The binder covers a surface of a BolA-like protein from leotiomyceta where a helix lies beside a strand, exposing hydrophobic side chains, polar side chains and backbone groups available for hydrogen bonding. The 78-residue minibinder meets this surface with its first two helices and a loop. All structures and binding effects described here are computed, not measured.

Target sequence: MWKQETFYIQKSHENADHHKPDYLNDAESAIWDKLVTAFSPTELMVQDISGGCGSMYGIEIASEKFRGAGMLKQQRMVNAVLSGEMKSWHGVQLRTRTPE

Starting binder: GEETPEEKFLRVFNILSEVLEEVVEEELGSEASEEVLNKALLYAQDEGLIFQLPDSDEELEERIKELKKKARAFLRSQ

In silico complex, binder last:
């Protein structure tokens, strides 16, 4: 099938310019806002993947601002923006891409 | 000055990502490509090898060894 939606959690990539999900907790919302401000992404997903502990986040982001940069540079750009949120983090699962 | 948590995360990420780039170059040489590096990066992420902070410098050294071992096996299976 097309889209192999994950079987674990219903995740959606939202057009961040127009619609912020209402299911985000406070920490996820803060991360969402920082990423929207920095990258104006066309697709964005933010989720605490540490079972609610706030120590690990999954992030998928697509932005035109990534065009021309390799994946590692894109990831460095995102990590730099998230710096203020990393005080208690143990890690991140990060997927970056340029929109098609 | 003192290293902030975000500076530490970025430093560790840079160390591990550079190790991964070196492994790709060692295994593939002139045939290394951005596509292969991206696959290796995604593999390393999925294995918890590159975006998670080790608890100590000793664990960082162990992480470097583990990353090299798994990345080489991954690349050879491609």
């Amino acid at each position: 099938m097309w889209k192999q939606e994950t079987f674990y959690i219903q995740k959606s990539h939202e057009n961040a310019d127009h619609h912020k999900p209402d299911y985000l907790n406070d920490a996820e919302s803060a991360i969402w806002d920082k990423l929207v401000t920095a990258f104006s992404p066309t697709e964005l997903m933010v989720q605490d993947i540490s079972g609610g502990c706030g120590s690990m986040y999954g992030i998928e982001i697509a932005s035109e601002k990534f065009r021309g940069a390799g994946m590692l540079k894109q990831q460095r750009m995102v990590n730099a923006v998230l710096s203020g949120e990393m005080k208690s983090w143990h890690g991140v699962q990060l997927r970056t891409r340029t929109p098609e | 000055g003192e290293e902030t948590p975000e500076e530490k995360f970025l430093r560790v990420f840079n160390i591990l990502s550079e190790v991964l780039e070196e492994v790709v170059e060692e295994e593939l040489g002139s045939e290394a490509s951005e596509e292969v590096l991206n696959k290796a990066l995604l593999y390393a992420q999925d294995e918890g090898l590159i975006f998670q902070l080790p608890d100590s410098d000793e664990e960082l050294e162990e992480r470097i060894k583990e990353l090299k071992k798994k990345a080489r096996a991954f690349l050879r299976s491609q």

Each variant is made from the best design so far and compared with it. Mutations are always in the binder.

Problem: What does Q52L, in the loop, do to predicted affinity?

Solution: It stays about the same, and the mutation is not kept. Glutamine and leucine both rest against target M56, so a more hydrophobic side chain seems to add little.

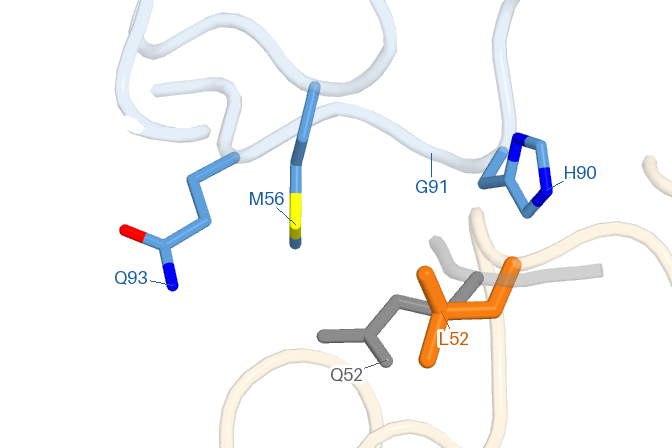
Q52L with target M56, H90, G91 and Q93; the old side chain is gray, the new one orange and the target residues blue. Each close-up shows one of several predicted models, with close polar atoms joined by dashes; some don't hold up in repeat predictions, and the text doesn't count them.

Problem: How does the neighboring loop mutation F51S fare?

Solution: Predicted affinity is higher, and F51S is carried forward. Serine keeps the backbone hydrogen bond with target V92 but trades phenylalanine's packing against target Q75, V92 and L94 for contact with Q93. Binder Q45 gains a hydrogen bond to target Q75, while binder E6 and F9 reach target W89 and G91, respectively. Removing the ring may make room for these interactions.

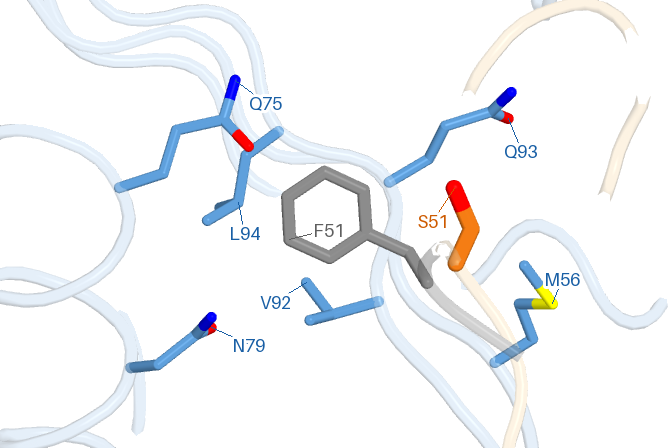
F51S with target Q75, V92, Q93 and L94.

Problem: What follows from L41F in helix 2?

Solution: The mutation is predicted to be deleterious, so leucine stays. Both side chains touch target M71 and L72, but the ring also reaches target Q75, which loses its hydrogen bond with binder Q45. Target L72 also exchanges contact with binder F13 for binder L37. The added bulk may disturb a useful polar pairing.

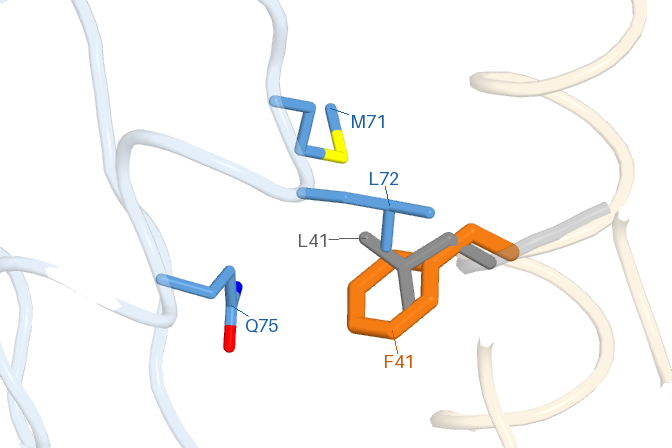
L41F with target M71, L72 and Q75.

Problem: E34S shortens a helix 2 side chain and removes its charge. What is the effect?

Solution: Predicted affinity is lower, and the variant is set aside. Glutamate lies against target G70 and hydrogen-bonds to its backbone, whereas serine makes no lasting contact. Binder E6 also loses target W89. In this design, serine's shorter reach may leave helix 2 less well anchored.

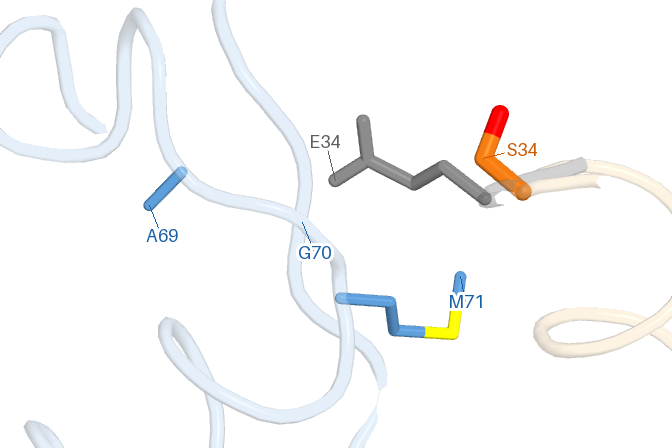
E34S with target A69, G70 and M71.

Problem: What happens with F13T in helix 1?

Solution: It is predicted to be beneficial and gives the new best design so far. Phenylalanine lies against target L72, Q75 and R76, while threonine only grazes target N79. Neighboring contacts shift: binder P5 gains target K87 and binder F9 gains target S83 and M86, while binder E6, F9 and S17 lose target W89, G91 and L72, respectively. The smaller residue may let helix 1 settle more favorably.

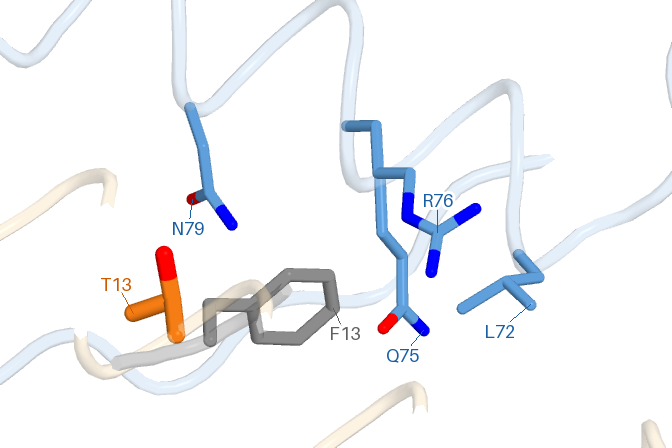
F13T with target L72, Q75, R76 and N79.

Problem: How does a variant combining N38D and L42Q in helix 2 with Q52L in the loop compare?

Solution: Its predicted affinity is higher, and all three mutations are kept. Binder D38 retains contact with target M71 and adds a hydrogen bond to its backbone. Binder Q42 still touches target M71 and R95 and adds a hydrogen bond to the backbone of target L94. Binder L52 stays on target M56, and binder E34 and Q45 gain packing with target G70 and Q75, respectively. The new hydrogen bonds are a plausible cause, since Q52L alone appears neutral earlier, but no single mutation can be credited.

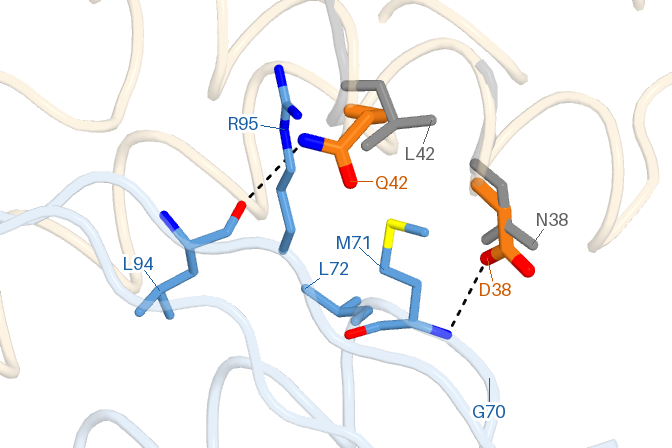
N38D and L42Q with target G70, M71, L94 and R95.

Problem: What does L10Q do in helix 1?

Solution: Predicted affinity is much lower, so leucine is retained. Leucine sits against target N79 and S83, whereas glutamine merely brushes these and target A80. Although N79 and S83 are polar, this stretch of helix apparently favors a snug nonpolar partner over a flexible amide.

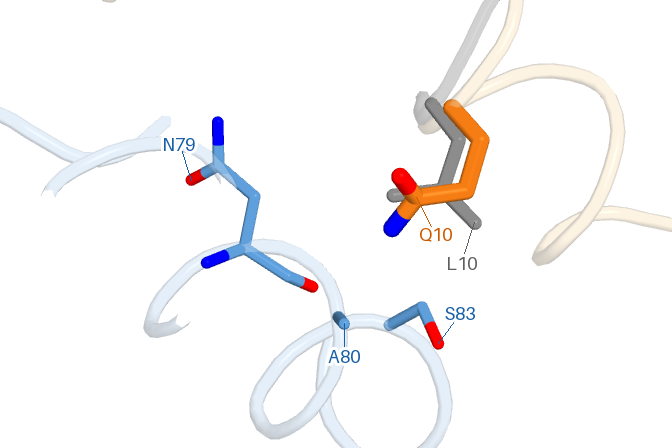
L10Q with target N79, A80 and S83.

Problem: Does L52I in the loop change the prediction?

Solution: It is predicted to be neutral, and leucine stays. Both isomers contact target M56, which seems indifferent to where the side chain branches.

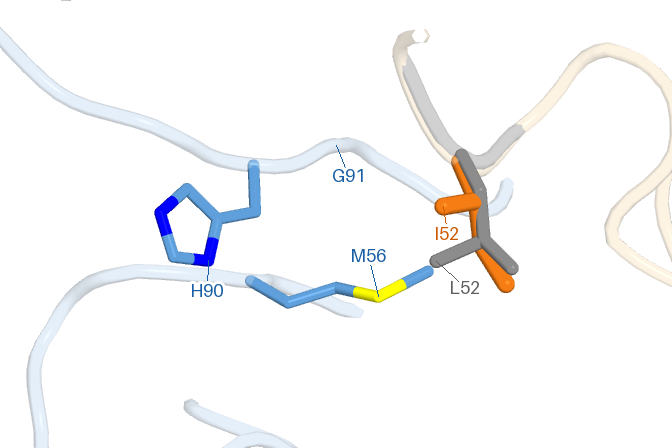
L52I with target M56, H90 and G91.

Problem: What comes of L37F in helix 2?

Solution: Predicted affinity is little changed, and the mutation is not adopted. Leucine has no steady partner on the target, while phenylalanine reaches target L72, as binder S17 now does. However, binder E34 loses its hold on target G70, and binder D38 loses its hydrogen bond to target M71. The gains and losses may cancel.

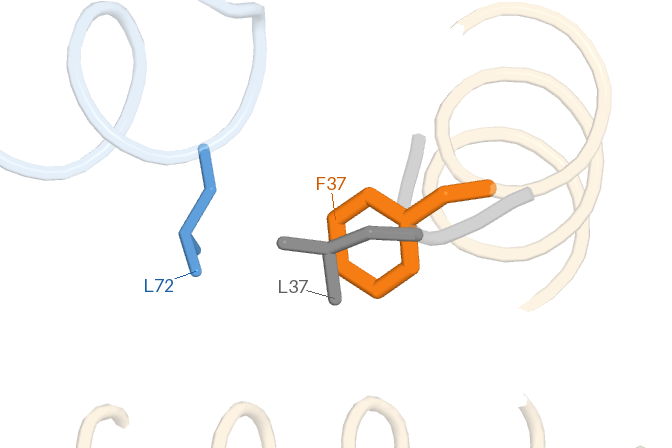
L37F with target L72.

Problem: Q45N shortens an amide side chain in helix 2. How does it fare?

Solution: This mutation is predicted to be deleterious and is dropped. Asparagine keeps the packing and hydrogen bond with target L94 and touches target Q93, but loses all contact with target Q75. Glutamine's extra carbon probably lets it bridge the target's helix and strand.

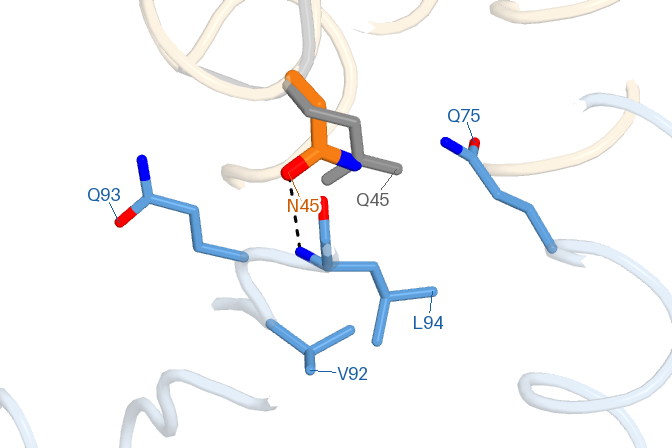
Q45N with target Q75, V92, Q93 and L94.

Problem: What is the effect of E47Q, also in helix 2?

Solution: Predicted affinity is lower, so glutamate remains. The mutation removes a negative charge, but neither residue touches the target consistently, and the contacts do not explain the result.

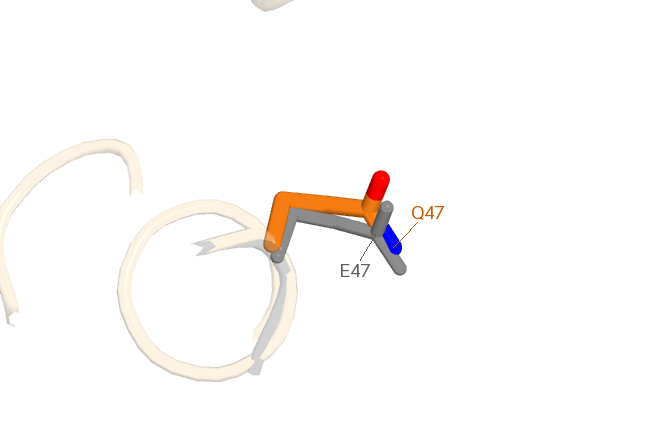
E47Q, with no target residue near enough to be drawn.

Problem: How does the design respond to F9M in helix 1?

Solution: The variant has lower predicted affinity and is discarded. Phenylalanine spans target N79, S83, M86 and V92, while methionine touches only target M86 and K87. Binder Q42 also loses its hydrogen bond to target L94. New contacts from binder S17 to target L72 and binder L53 to target M86 apparently cannot replace the ring's broad coverage.

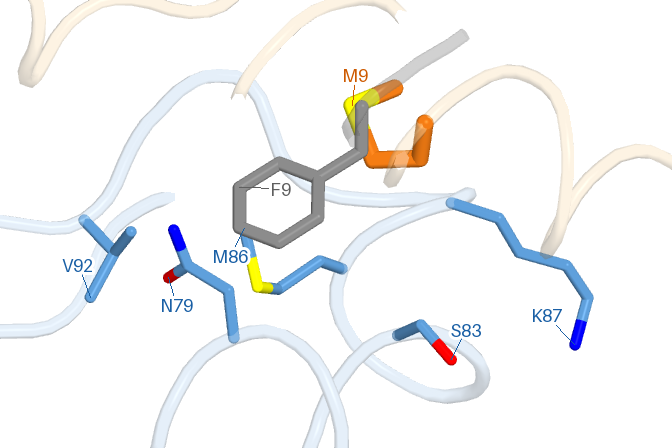
F9M with target N79, S83, M86, K87 and V92.

Problem: What does L53P do in the loop?

Solution: It is predicted to be strongly deleterious and is not kept. Leucine rests against target H90 and G91, and its backbone hydrogen-bonds to that of H90. The proline variant cannot be placed reliably on the target, so its contacts are unknown. Proline lacks a backbone NH and restricts the chain's shape, either of which could disrupt this pairing.

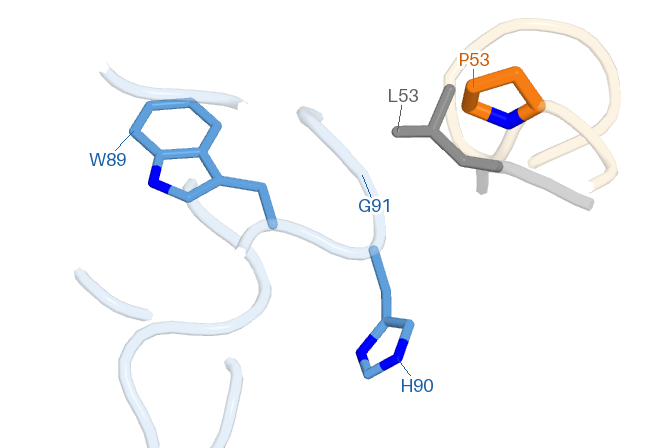
L53P with target W89, H90 and G91.

Problem: What about P5N, near the start of helix 1?

Solution: The predicted effect is neutral, and proline stays. Asparagine preserves the contact with target K87 and adds a hydrogen bond to its backbone. That bond may only repay the cost of displacing water.

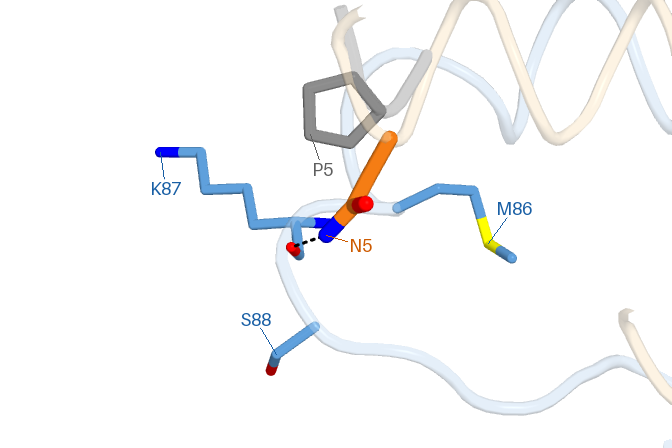
P5N with target M86, K87 and S88.

Problem: How does E34S fare in the best design so far, which now includes F13T, N38D, L42Q and Q52L?

Solution: Here it is predicted to be neutral, and glutamate is retained. Serine again gives up the packing and hydrogen bond with target G70, but without the earlier penalty. Binder D38, bonded to adjacent target M71, may now supply enough anchoring, though the other intervening mutations could also matter.

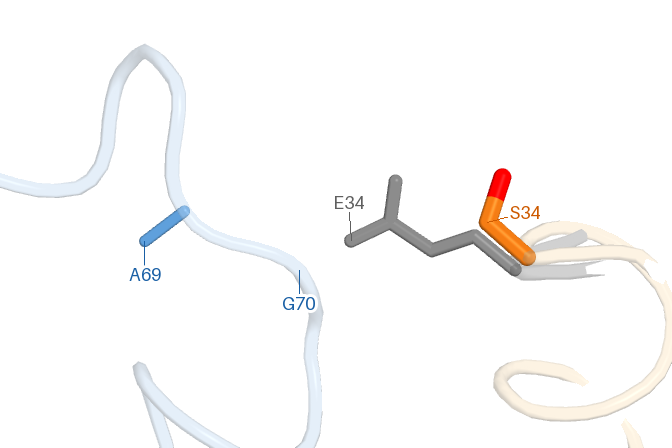
E34S with target A69 and G70.

Problem: What results from D46Y in helix 2?

Solution: Predicted affinity is far lower, and aspartate stays. Aspartate forms a salt bridge with target R95 and a hydrogen bond with target Q93; tyrosine loses both and touches target W2 instead. Binder F9 trades target V92 for K87, binder Q42 loses its bond to target L94, and binder Q45 loses packing with target Q75. Lost charge pairing and added bulk probably unsettle the interface together.

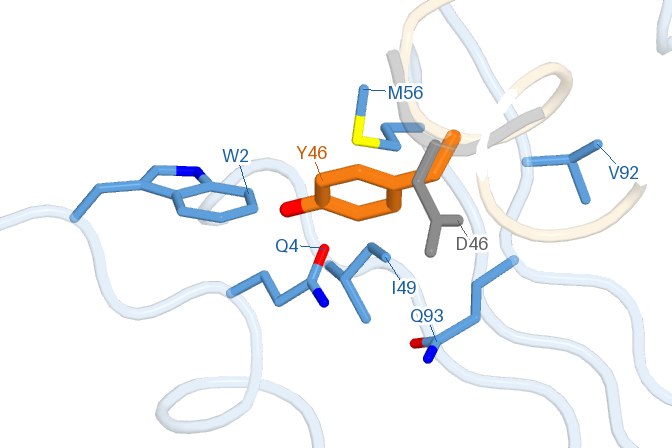
D46Y, with the old binder overlaid on the new pose, alongside target W2, M56, V92 and Q93.

The overall best design carries F13T, N38D, L42Q, F51S and Q52L. Its predicted affinity is far higher than that of the starting binder, and its interface is modelled with confidence.

Final binder: GEETPEEKFLRVTNILSEVLEEVVEEELGSEASEEVLDKALQYAQDEGLISLLPDSDEELEERIKELKKKARAFLRSQ

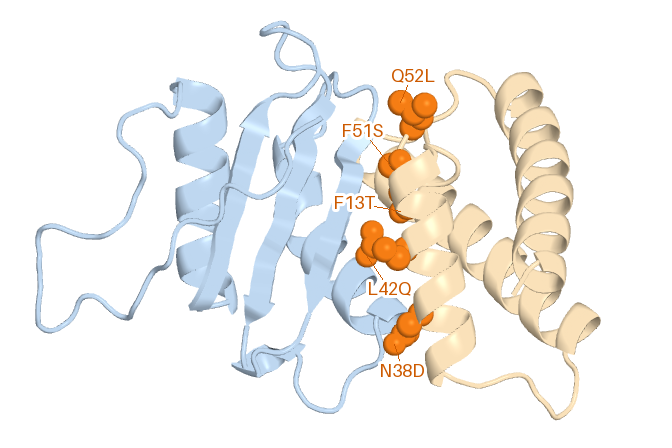
The final complex, with the target pale blue, the binder pale orange and side chains that differ from the start as orange spheres.

Against this target, the predictions favor hydrophobic packing from helix 1: an aromatic ring at binder position 9 across target N79, S83, M86 and V92, and leucine at binder position 10. From helix 2 they favor L41 against target M71 and L72, amid polar side chains of suitable reach. Binder Q45 bridges target Q75 and L94, and a small acidic residue at binder position 46 pairs with target R95. Binder E34, D38 and Q42 bond to the target backbone, although E34 appears dispensable in the final design and the other two are tested only as part of a group.

In the binder loop, the predictions favor a backbone that can pair with target V92 and H90, while position 52 tolerates several side chains. Small polar residues fare better than phenylalanine at binder positions 13 and 51. The binder changes predicted to cost most are glutamine at 10, tyrosine at 46 and proline at 53; methionine at 9, phenylalanine at 41, asparagine at 45 and glutamine at 47 are also disfavored.